User: What chemical problem does a binder face on the DUF3806 domain-containing protein from Hyphomicrobiales?

Model: The site is mostly helical and mixes hydrophobic side chains with acidic ones, so a binder has to cover greasy surface while accommodating nearby carboxylates. The structures and binding outcomes here are all predictions, with no measured affinity behind them.

User: The target sequence is: MRSLLEGLTTAAFFLFNPWSIAMANDNPYAERSATVLPITLEMDRGAADALARRSLSDLQAIYAQLQKEADQSEELISDGGVACACDVAHSNLLIVIGFSINKLDGEGRYQDWMEDDSLGLLADYRQLVAACGEDAQSPAFSGITDEMIEKL

The starting template, a 72-residue minibinder, is: SPIANTLKRNISLLKTAIEHMDDEEFVKELKSELATIEEIFEAYEKTGDEKLPSTAFVLLAQLIPDLFDHLS

Backbone model:
Amino acid sequence: MRSLLEGLTTAAFFLFNPWSIAMANDNPYAERSATVLPITLEMDRGAADALARRSLSDLQAIYAQLQKEADQSEELISDGGVACACDVAHSNLLIVIGFSINKLDGEGRYQDWMEDDSLGLLADYRQLVAACGEDAQSPAFSGITDEMIEKL
Amino acid sequence: SPIANTLKRNISLLKTAIEHMDDEEFVKELKSELATIEEIFEAYEKTGDEKLPSTAFVLLAQLIPDLFDHLS
Repeated sequence: MRSLLEGLTTAAFFLFNPWSIAMANDNPYAERSATVLPITLEMDRGAADALARRSLSDLQAIYAQLQKEADQSEELISDGGVACACDVAHSNLLIVIGFSINKLDGEGRYQDWMEDDSLGLLADYRQLVAACGEDAQSPAFSGITDEMIEKL
Repeated sequence: SPIANTLKRNISLLKTAIEHMDDEEFVKELKSELATIEEIFEAYEKTGDEKLPSTAFVLLAQLIPDLFDHLS
């Protein structure tokens, strides 16, 4: 009986805390970030799996999906929206995946500068995913590591 | 702004890609588009208008598919 009352009180507090709602509304990125973050995390998981397996076809599928997400972001922002950290994260990941596809299918054209750039973009990507999570009030982390790029 | 800083790094990375390309017509087009994006960042630095990084994002995002079509 005590555990049920404690559970109900805790759930009600989370659901009806106007202080949390007011803080979220003060952040101009909060709504966009909360909408986009689930998509970002799905892309992150798919990209990490594709990189770990060195799967060209899976990388190409992730690249195509990231292009679709970028097109949707461009349309929204051109209509007066603002880019959130997840929108920019998708762009960084798109470039990293594009270089990864080039490494697997570029007929020996892949060069050291592309890997150095990928690692820099990936570092920024991880920070953008975390920032998107903070703005969405849903802590988030990328599962993509430098090792996945280096071992590809 | 973390968004603006990341977009500036993306510009720098595209400039690095240009240095490794042999297609003069594509390089000329890409340089012209990057110059427009750099003007937007100069305007952002002078005005503080937070819409300008979003405008730069749209223009950069449009370049990425063209870059990888060229590299493939």

What does Ile3Leu/Ser72Ile do to the binder?

Model: It comes out far behind in the prediction. In helix 1, Ile3 packs against the target's Tyr29, Cys84 and Ala85, whereas leucine reaches only Val88. Position 72, in a loop, just grazes the target either way. The different branching of leucine may fit less well, though the two mutations are not separated.

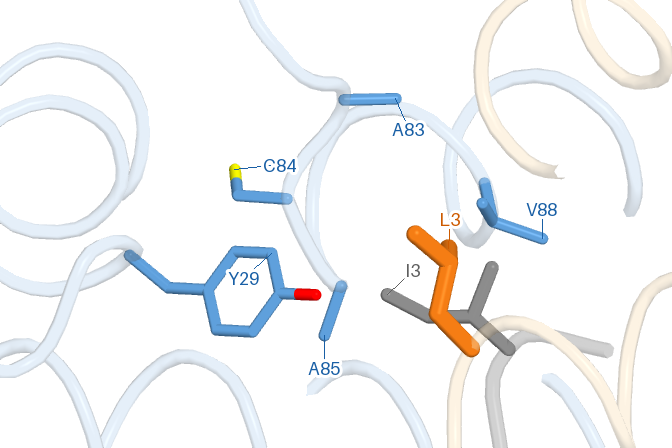
Ile3Leu near the target's Tyr29, Cys84, Ala85 and Val88, with the old side chain gray, the new one orange and target residues blue. The close-ups each come from a single predicted structure, whose polar contacts are dashed; the text goes by what most predictions agree on, which may be fewer bonds.

User: What about Phe57Tyr/Ile64Ala, both in helix 3?

Model: This variant is predicted to bind worse. Tyrosine keeps the phenylalanine's contacts with the target's Ser73, Ile77, Ala83, Asp87 and Val88, adding Ser91 and a hydrogen bond to the Asp87 backbone. Ile64 covers the target's Ser91, Leu94 and Ile95, but alanine retains only Ile95. That lost packing is a plausible cost, although the tyrosine could also contribute.

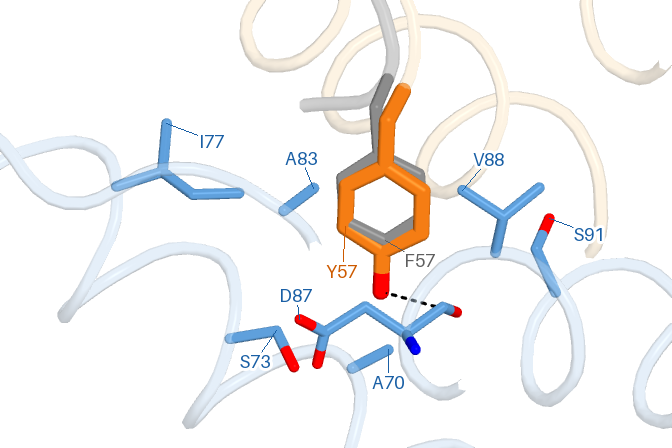
Phe57Tyr among the target's Ser73, Ile77, Asp87, Val88 and Ser91.

User: How does Leu7Met/Leu13Glu/Ile64Thr fare?

Model: It is a much poorer predicted binder. Methionine rests on the target's Val88 as Leu7 does, and Thr64 loses the contact with Ser91. Glu13 still lies against the target's Asp117 and Leu121, but now puts a negative charge beside Asp117. Repulsion is a likely contributor among the three changes.

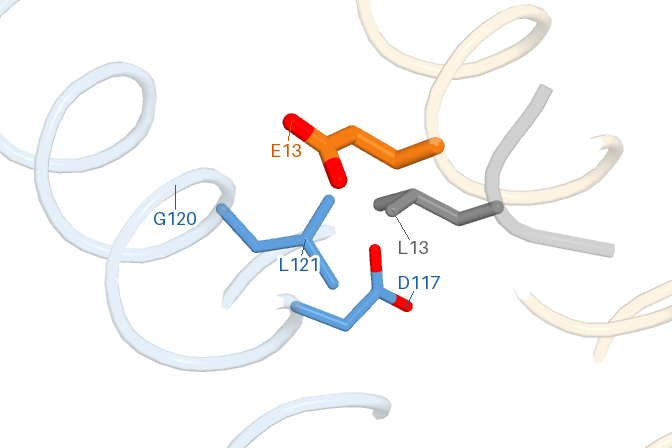
Leu13Glu beside the target's Asp117, Gly120 and Leu121.

User: And Phe68Ser by itself?

Model: It is predicted to impair binding. The binder's Phe68, in helix 3, fills a patch formed by the target's Tyr63, Ile95, Gly98 and Phe99. Serine offers only a hydrogen bond to Tyr63, which apparently cannot repay the loss of so much nonpolar contact.

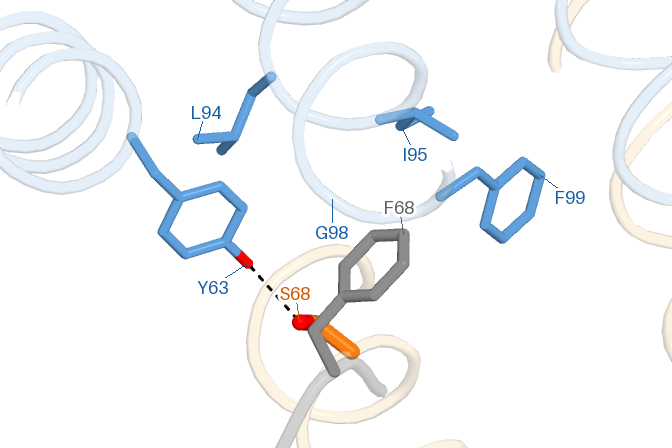
Phe68Ser with the target's Tyr63, Ile95, Gly98 and Phe99.

User: What happens with Lys51Gln/Ser54Trp/Leu71Thr?

Model: It comes out about level in the prediction, so the template stays. Glutamine loses the hydrogen bonds from Lys51 to the target's Gly80 and Gly81 backbone. Ser54 touches the target's Ile77 and bonds to the Ala83 backbone; tryptophan gives up that bond but spreads over Ile77, Ala83, Cys84 and Val88. Position 71 remains peripheral, and the binder's Ile3 loses its packing. Gains and losses may cancel.

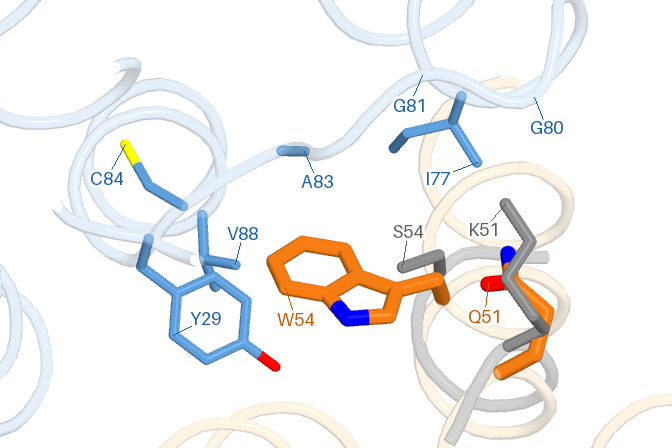
Ser54Trp and Lys51Gln near the target's Ile77, Gly80, Gly81, Ala83 and Cys84.

User: What if the same serine is changed alone, as Ser54Asp?

Model: The variant is predicted to bind far worse. Aspartate still touches the target's Ile77, but the Ala83 hydrogen bond goes, as does the packing of the binder's Ile3. The tryptophan variant shares those losses, so they are unlikely to be the whole explanation. Aspartate probably suffers from bringing a charge to a largely nonpolar spot without adding any packing.

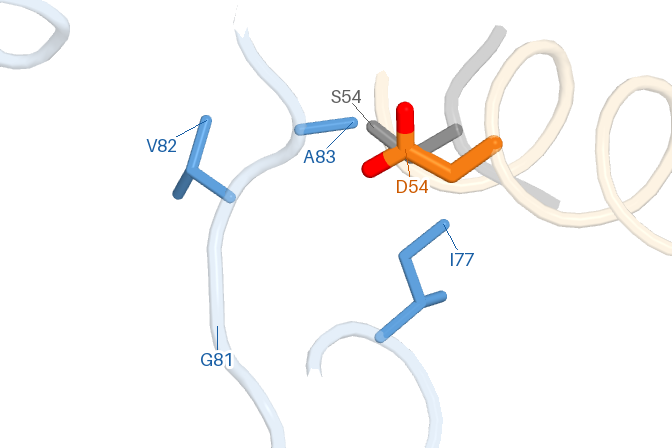
Ser54Asp near the target's Ile77, Gly81, Val82 and Ala83.

User: How about Leu13Asp, in helix 1?

Model: This is predicted to impair binding severely. The leucine's packing on the target's Asp117 and Leu121 disappears, and the new carboxylate sits near both Asp117 and Asp124. Together with the Glu13 variant, this suggests that acid is unwelcome at this position.

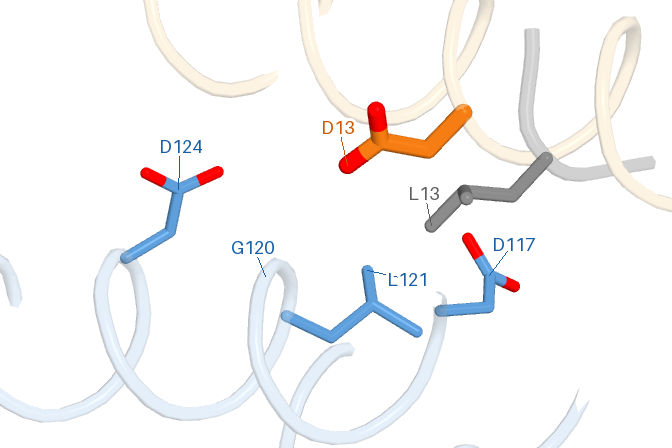
Leu13Asp with the target's Asp117, Leu121 and Asp124.

User: What does Arg9Leu do?

Model: It comes out behind in the prediction. The binder's Arg9, in helix 1, lies against the target's Asp124 and forms a salt bridge with it. Leucine touches Asp124 and Leu121 but cannot bond to a carboxylate, which suggests that a polar partner is worth more here than extra packing.

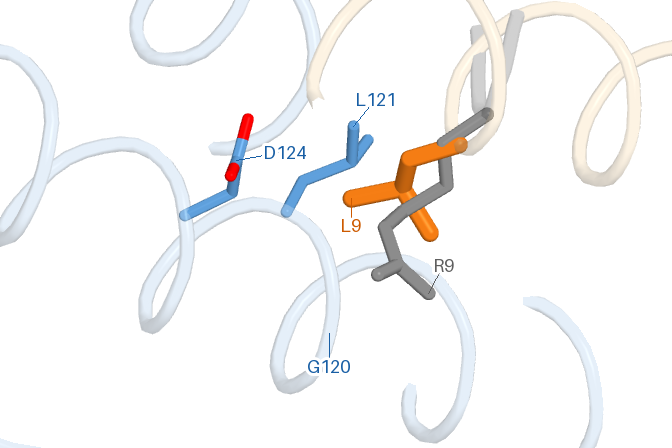
Arg9Leu beside the target's Leu121 and Asp124.

User: And Lys51Ser, in helix 3?

Model: It is a poorer predicted binder. Lysine reaches the backbone of the target's loop at Gly80 and Gly81, while the short serine makes no lasting contact. Those hydrogen bonds seem useful. The level variant with Gln51 also lacks them, but its tryptophan may compensate.

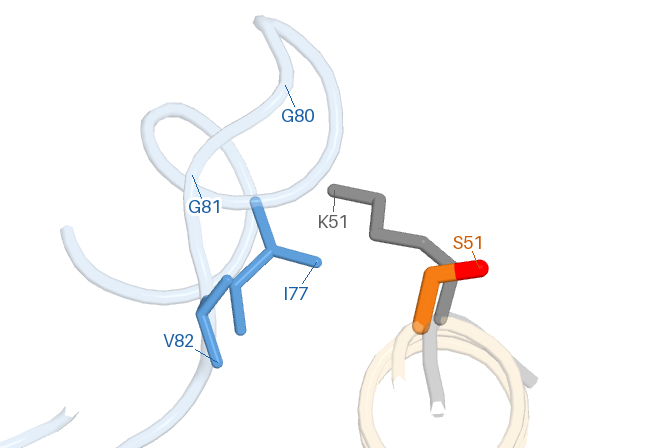
Lys51Ser near the target's Gly80, Gly81 and Val82.

User: How does Thr6Leu/Ala61Glu compare with the template?

Model: It is predicted to bind worse. The binder's Thr6 touches the target's Val88, Asp124 and Leu128, and leucine keeps only Leu128. In helix 3, Ala61 hardly reaches the target, while glutamate presses against its Ala70 and Ser91. Partly burying that charge could be costly, but neither mutation can be singled out.

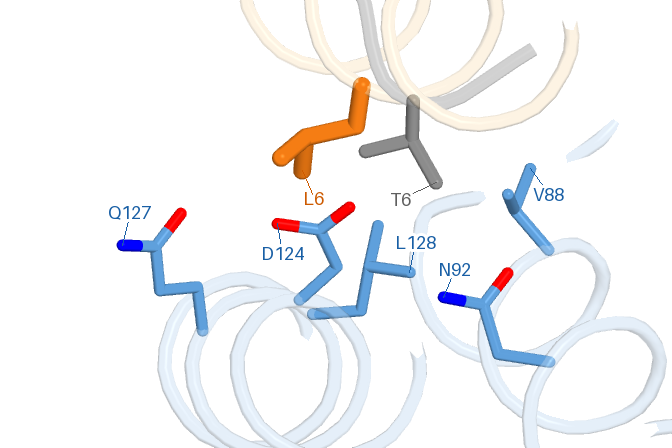
Thr6Leu with the target's Val88, Asp124 and Leu128.

User: What about Thr6Arg/Leu7Val/Leu71Ala?

Model: It falls far behind in the prediction, and the binder cannot be placed reliably enough to read new contacts. In the template, Thr6 and Leu7 both rest on the target's Val88, while Leu71 is at the fringe. A long arginine beside a shortened valine might upset the seating of helix 1, but that is conjecture.

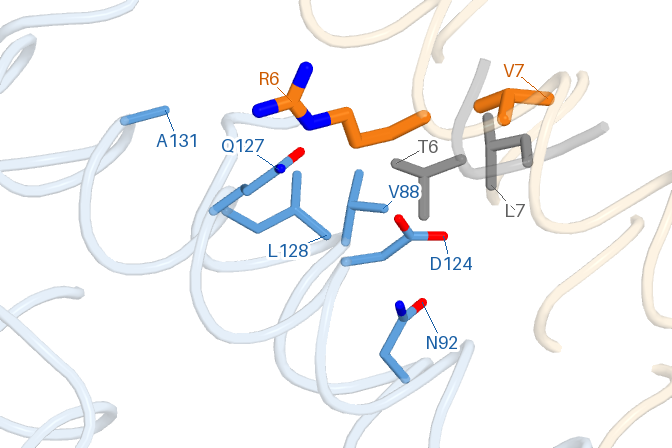
Thr6Arg and Leu7Val with the target's Val88, Asn92, Asp124 and Leu128.

User: What is the outcome for Arg9His?

Model: Predicted binding is essentially unchanged, and the template keeps arginine. Histidine still lies against the target's Asp124, with a hydrogen bond in place of the salt bridge. Set beside the leucine result, this implies that position 9 needs a polar partner for the aspartate, though not necessarily a full charge.

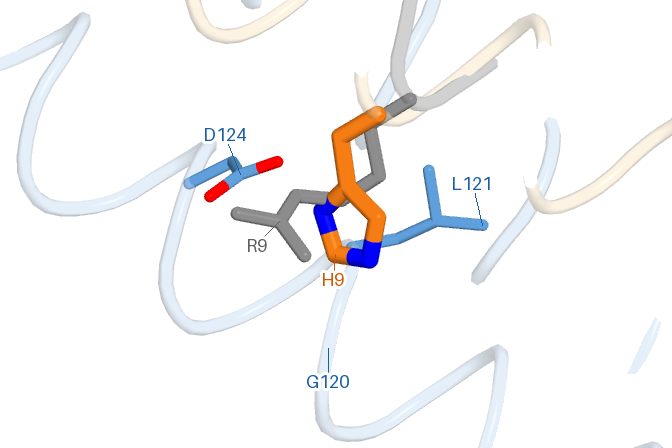
Arg9His beside the target's Leu121 and Asp124.

User: And Thr6Asn/Leu13Val?

Model: This variant is predicted to bind better and becomes the template. Of the threonine's three contacts, asparagine keeps the target's Leu128. Valine holds on to the target's Asp117 and Leu121 and adds Phe99, while the binder's Asn10 gains packing on Ile95. Since Leu6 also keeps only Leu128, that contact pattern alone does not decide the outcome. A compact, uncharged residue at 13 may let helix 1 settle closer, though the credit belongs to the pair.

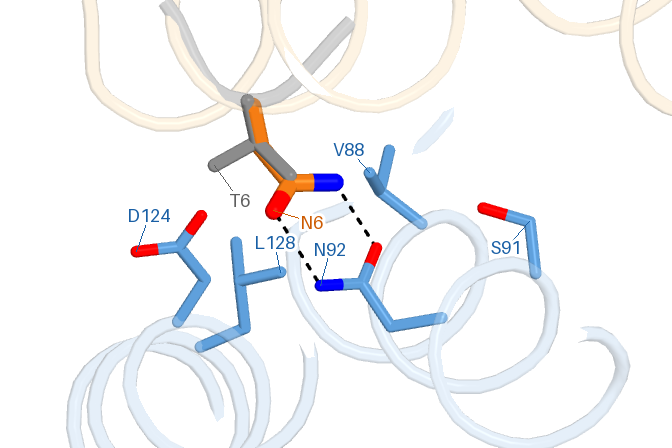
Thr6Asn near the target's Val88, Asn92, Asp124 and Leu128.

User: What does Pro2Leu do on that template?

Model: It is predicted to improve binding, and it is carried forward. At the start of helix 1, proline has no persistent contact with the target, whereas leucine packs against the target's Leu128. The likely benefit is a hydrophobic contact that extends the edge of the interface.

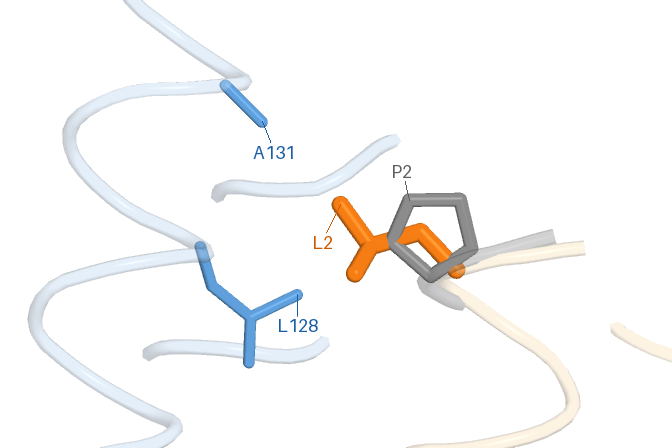
Pro2Leu near the target's Leu128 and Ala131.

User: How about Phe41Tyr, in helix 2?

Model: It is a poorer predicted binder. Neither side chain makes steady contact with the target, so direct contacts do not explain the result. Helix 1 does rearrange its contacts, with Leu7 leaving the target's Val88 and Asn10 leaving Ile95 while others form. The added hydroxyl may disturb the binder's own packing.

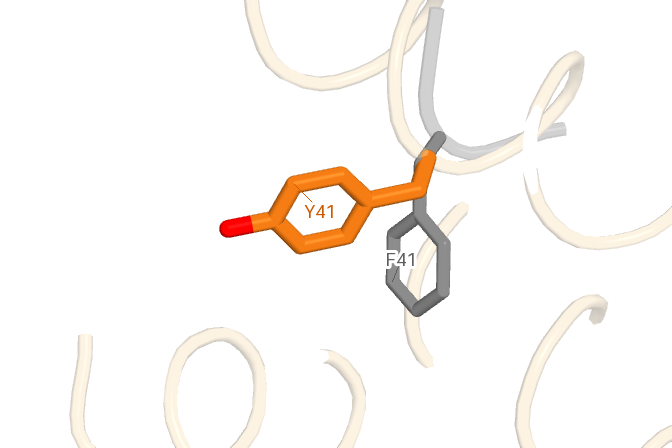
Phe41Tyr, with no target residue close enough to be drawn.

User: What comes of Ala17Ile/Pro65Arg?

Model: The pair comes out behind in the prediction. Isoleucine keeps the alanine's contact with the target's Trp113 and adds Phe99. In helix 3, Pro65 touches the target's Gln67 and Leu94; arginine keeps Gln67 and forms a salt bridge with Asp71. The binder's Ser54 loses its packing on Ile77. The new contacts look favorable and leave the result unexplained, although bulk at 17 could strain the fit.

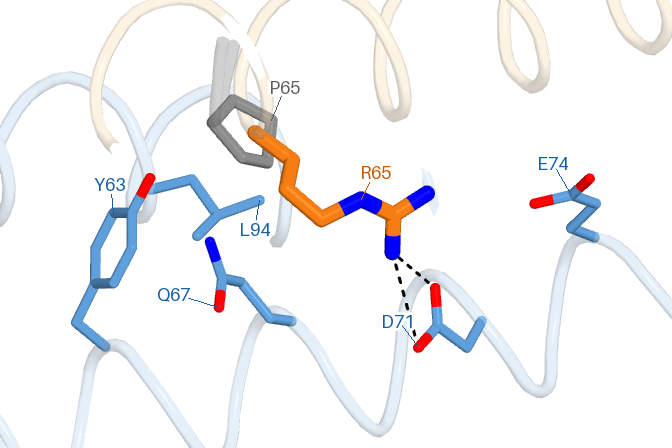
Pro65Arg near the target's Gln67, Asp71 and Leu94.

User: And Phe57Ile/Leu71Val?

Model: It is predicted to bind worse. Of the five target residues under the binder's Phe57, isoleucine reaches only Val88. Position 71 goes from a glancing contact to none that lasts. The loss of the broad aromatic ring is the likelier cause, though it is not isolated here.

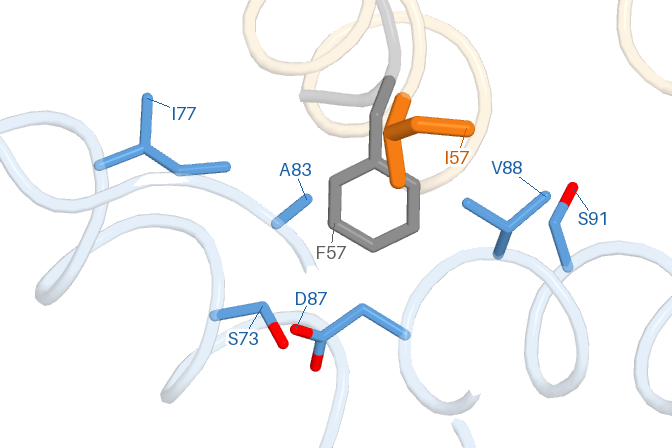
Phe57Ile among the target's Ser73, Ile77, Ala83, Asp87 and Val88.

User: How does Thr16Asp/Pro65Arg/Leu67Phe fare?

Model: It comes out ahead in the prediction, and all three mutations enter the template. Arg65 again bridges to the target's Asp71, and also hydrogen-bonds to Gln67. The binder's Leu67 has no steady contact, but phenylalanine there packs against the target's Phe99. Asp16 gives up the threonine's contact with the target's Trp113 and sits near Asp117, a repulsion that the other gains may outweigh. Because Arg65 also appears in a variant that falls behind, it cannot take the credit alone.

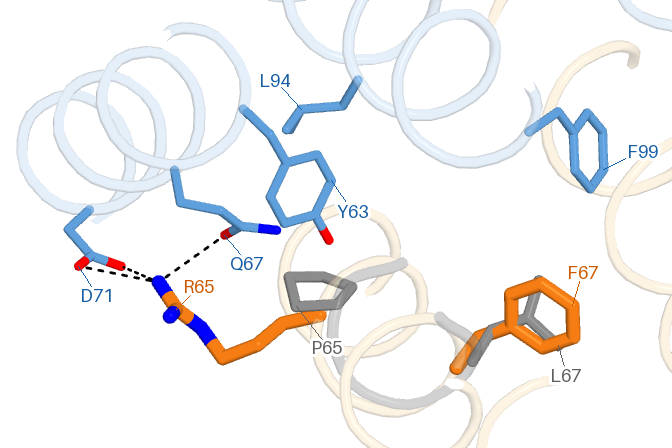
Pro65Arg and Leu67Phe with the target's Gln67, Asp71 and Phe99.

User: What about His20Asn/Glu50Lys/Ala61Val?

Model: It is an equally good predicted binder, more or less, and the template is retained. Asparagine keeps the histidine's packing on the target's Trp113 but loses its hydrogen bond. Loop position 50 only brushes the target's Tyr29 with either charge, and valine at 61 gains packing on Ala70. These small changes may offset each other.

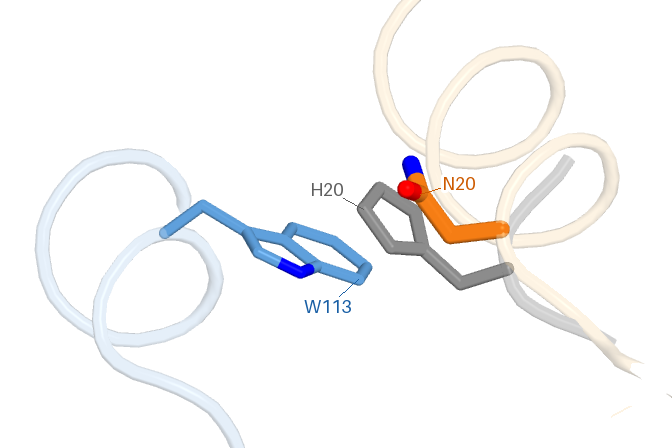
His20Asn beside the target's Trp113.

User: Which design is best overall?

Model: It is the template carrying Pro2Leu/Thr6Asn/Leu13Val/Thr16Asp/Pro65Arg/Leu67Phe. It is predicted to bind far better than the starting design, and its interface is modelled with confidence.

Its sequence is: SLIANNLKRNISVLKDAIEHMDDEEFVKELKSELATIEEIFEAYEKTGDEKLPSTAFVLLAQLIRDFFDHLS

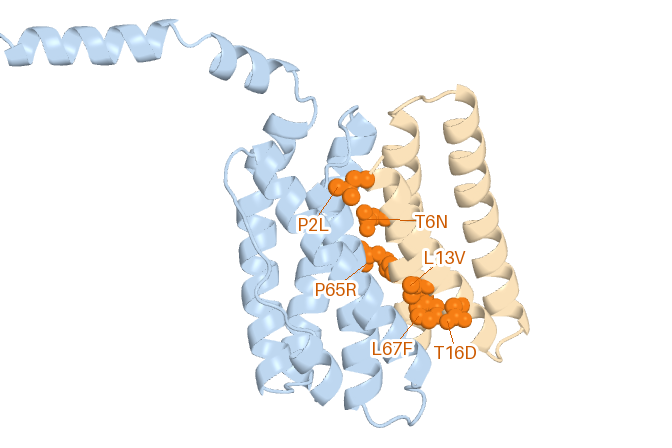
The whole final complex, with the target pale blue, the binder pale orange and the side chains that differ from the start shown as orange spheres.

User: What does this target want from a binder?

Model: The predictions favor hydrophobic packing from two helices, supported by well-placed polar groups. On the binder's helix 3, they favor a large ring at 68 over the target's Ile95 and Phe99, and, on the evidence of combined mutations, phenylalanine at 57 and isoleucine at 64. Lys51 and Ser54 suit the backbone of the target's loop. Arg65, facing the target's Asp71, and Phe67, on its Phe99, are favored as part of a group.

On helix 1, they favor leucine at 2 against the target's Leu128, a hydrogen-bond donor such as arginine or histidine at 9 for Asp124, and a nonpolar residue at 13. The best design also keeps Ile3 and Leu7 on the target's Val88, Asn10 bonded to Ser91 and Asn92, and Ala17 and His20 on Trp113.

The predictions argue most strongly against acid at binder positions 13 and 54, although Asp16 is tolerated in the best design. They also disfavor shrinking the large hydrophobic side chains of helix 3, removing the polar group at 9, and adding a hydroxyl to Phe41, even though it lies away from the target.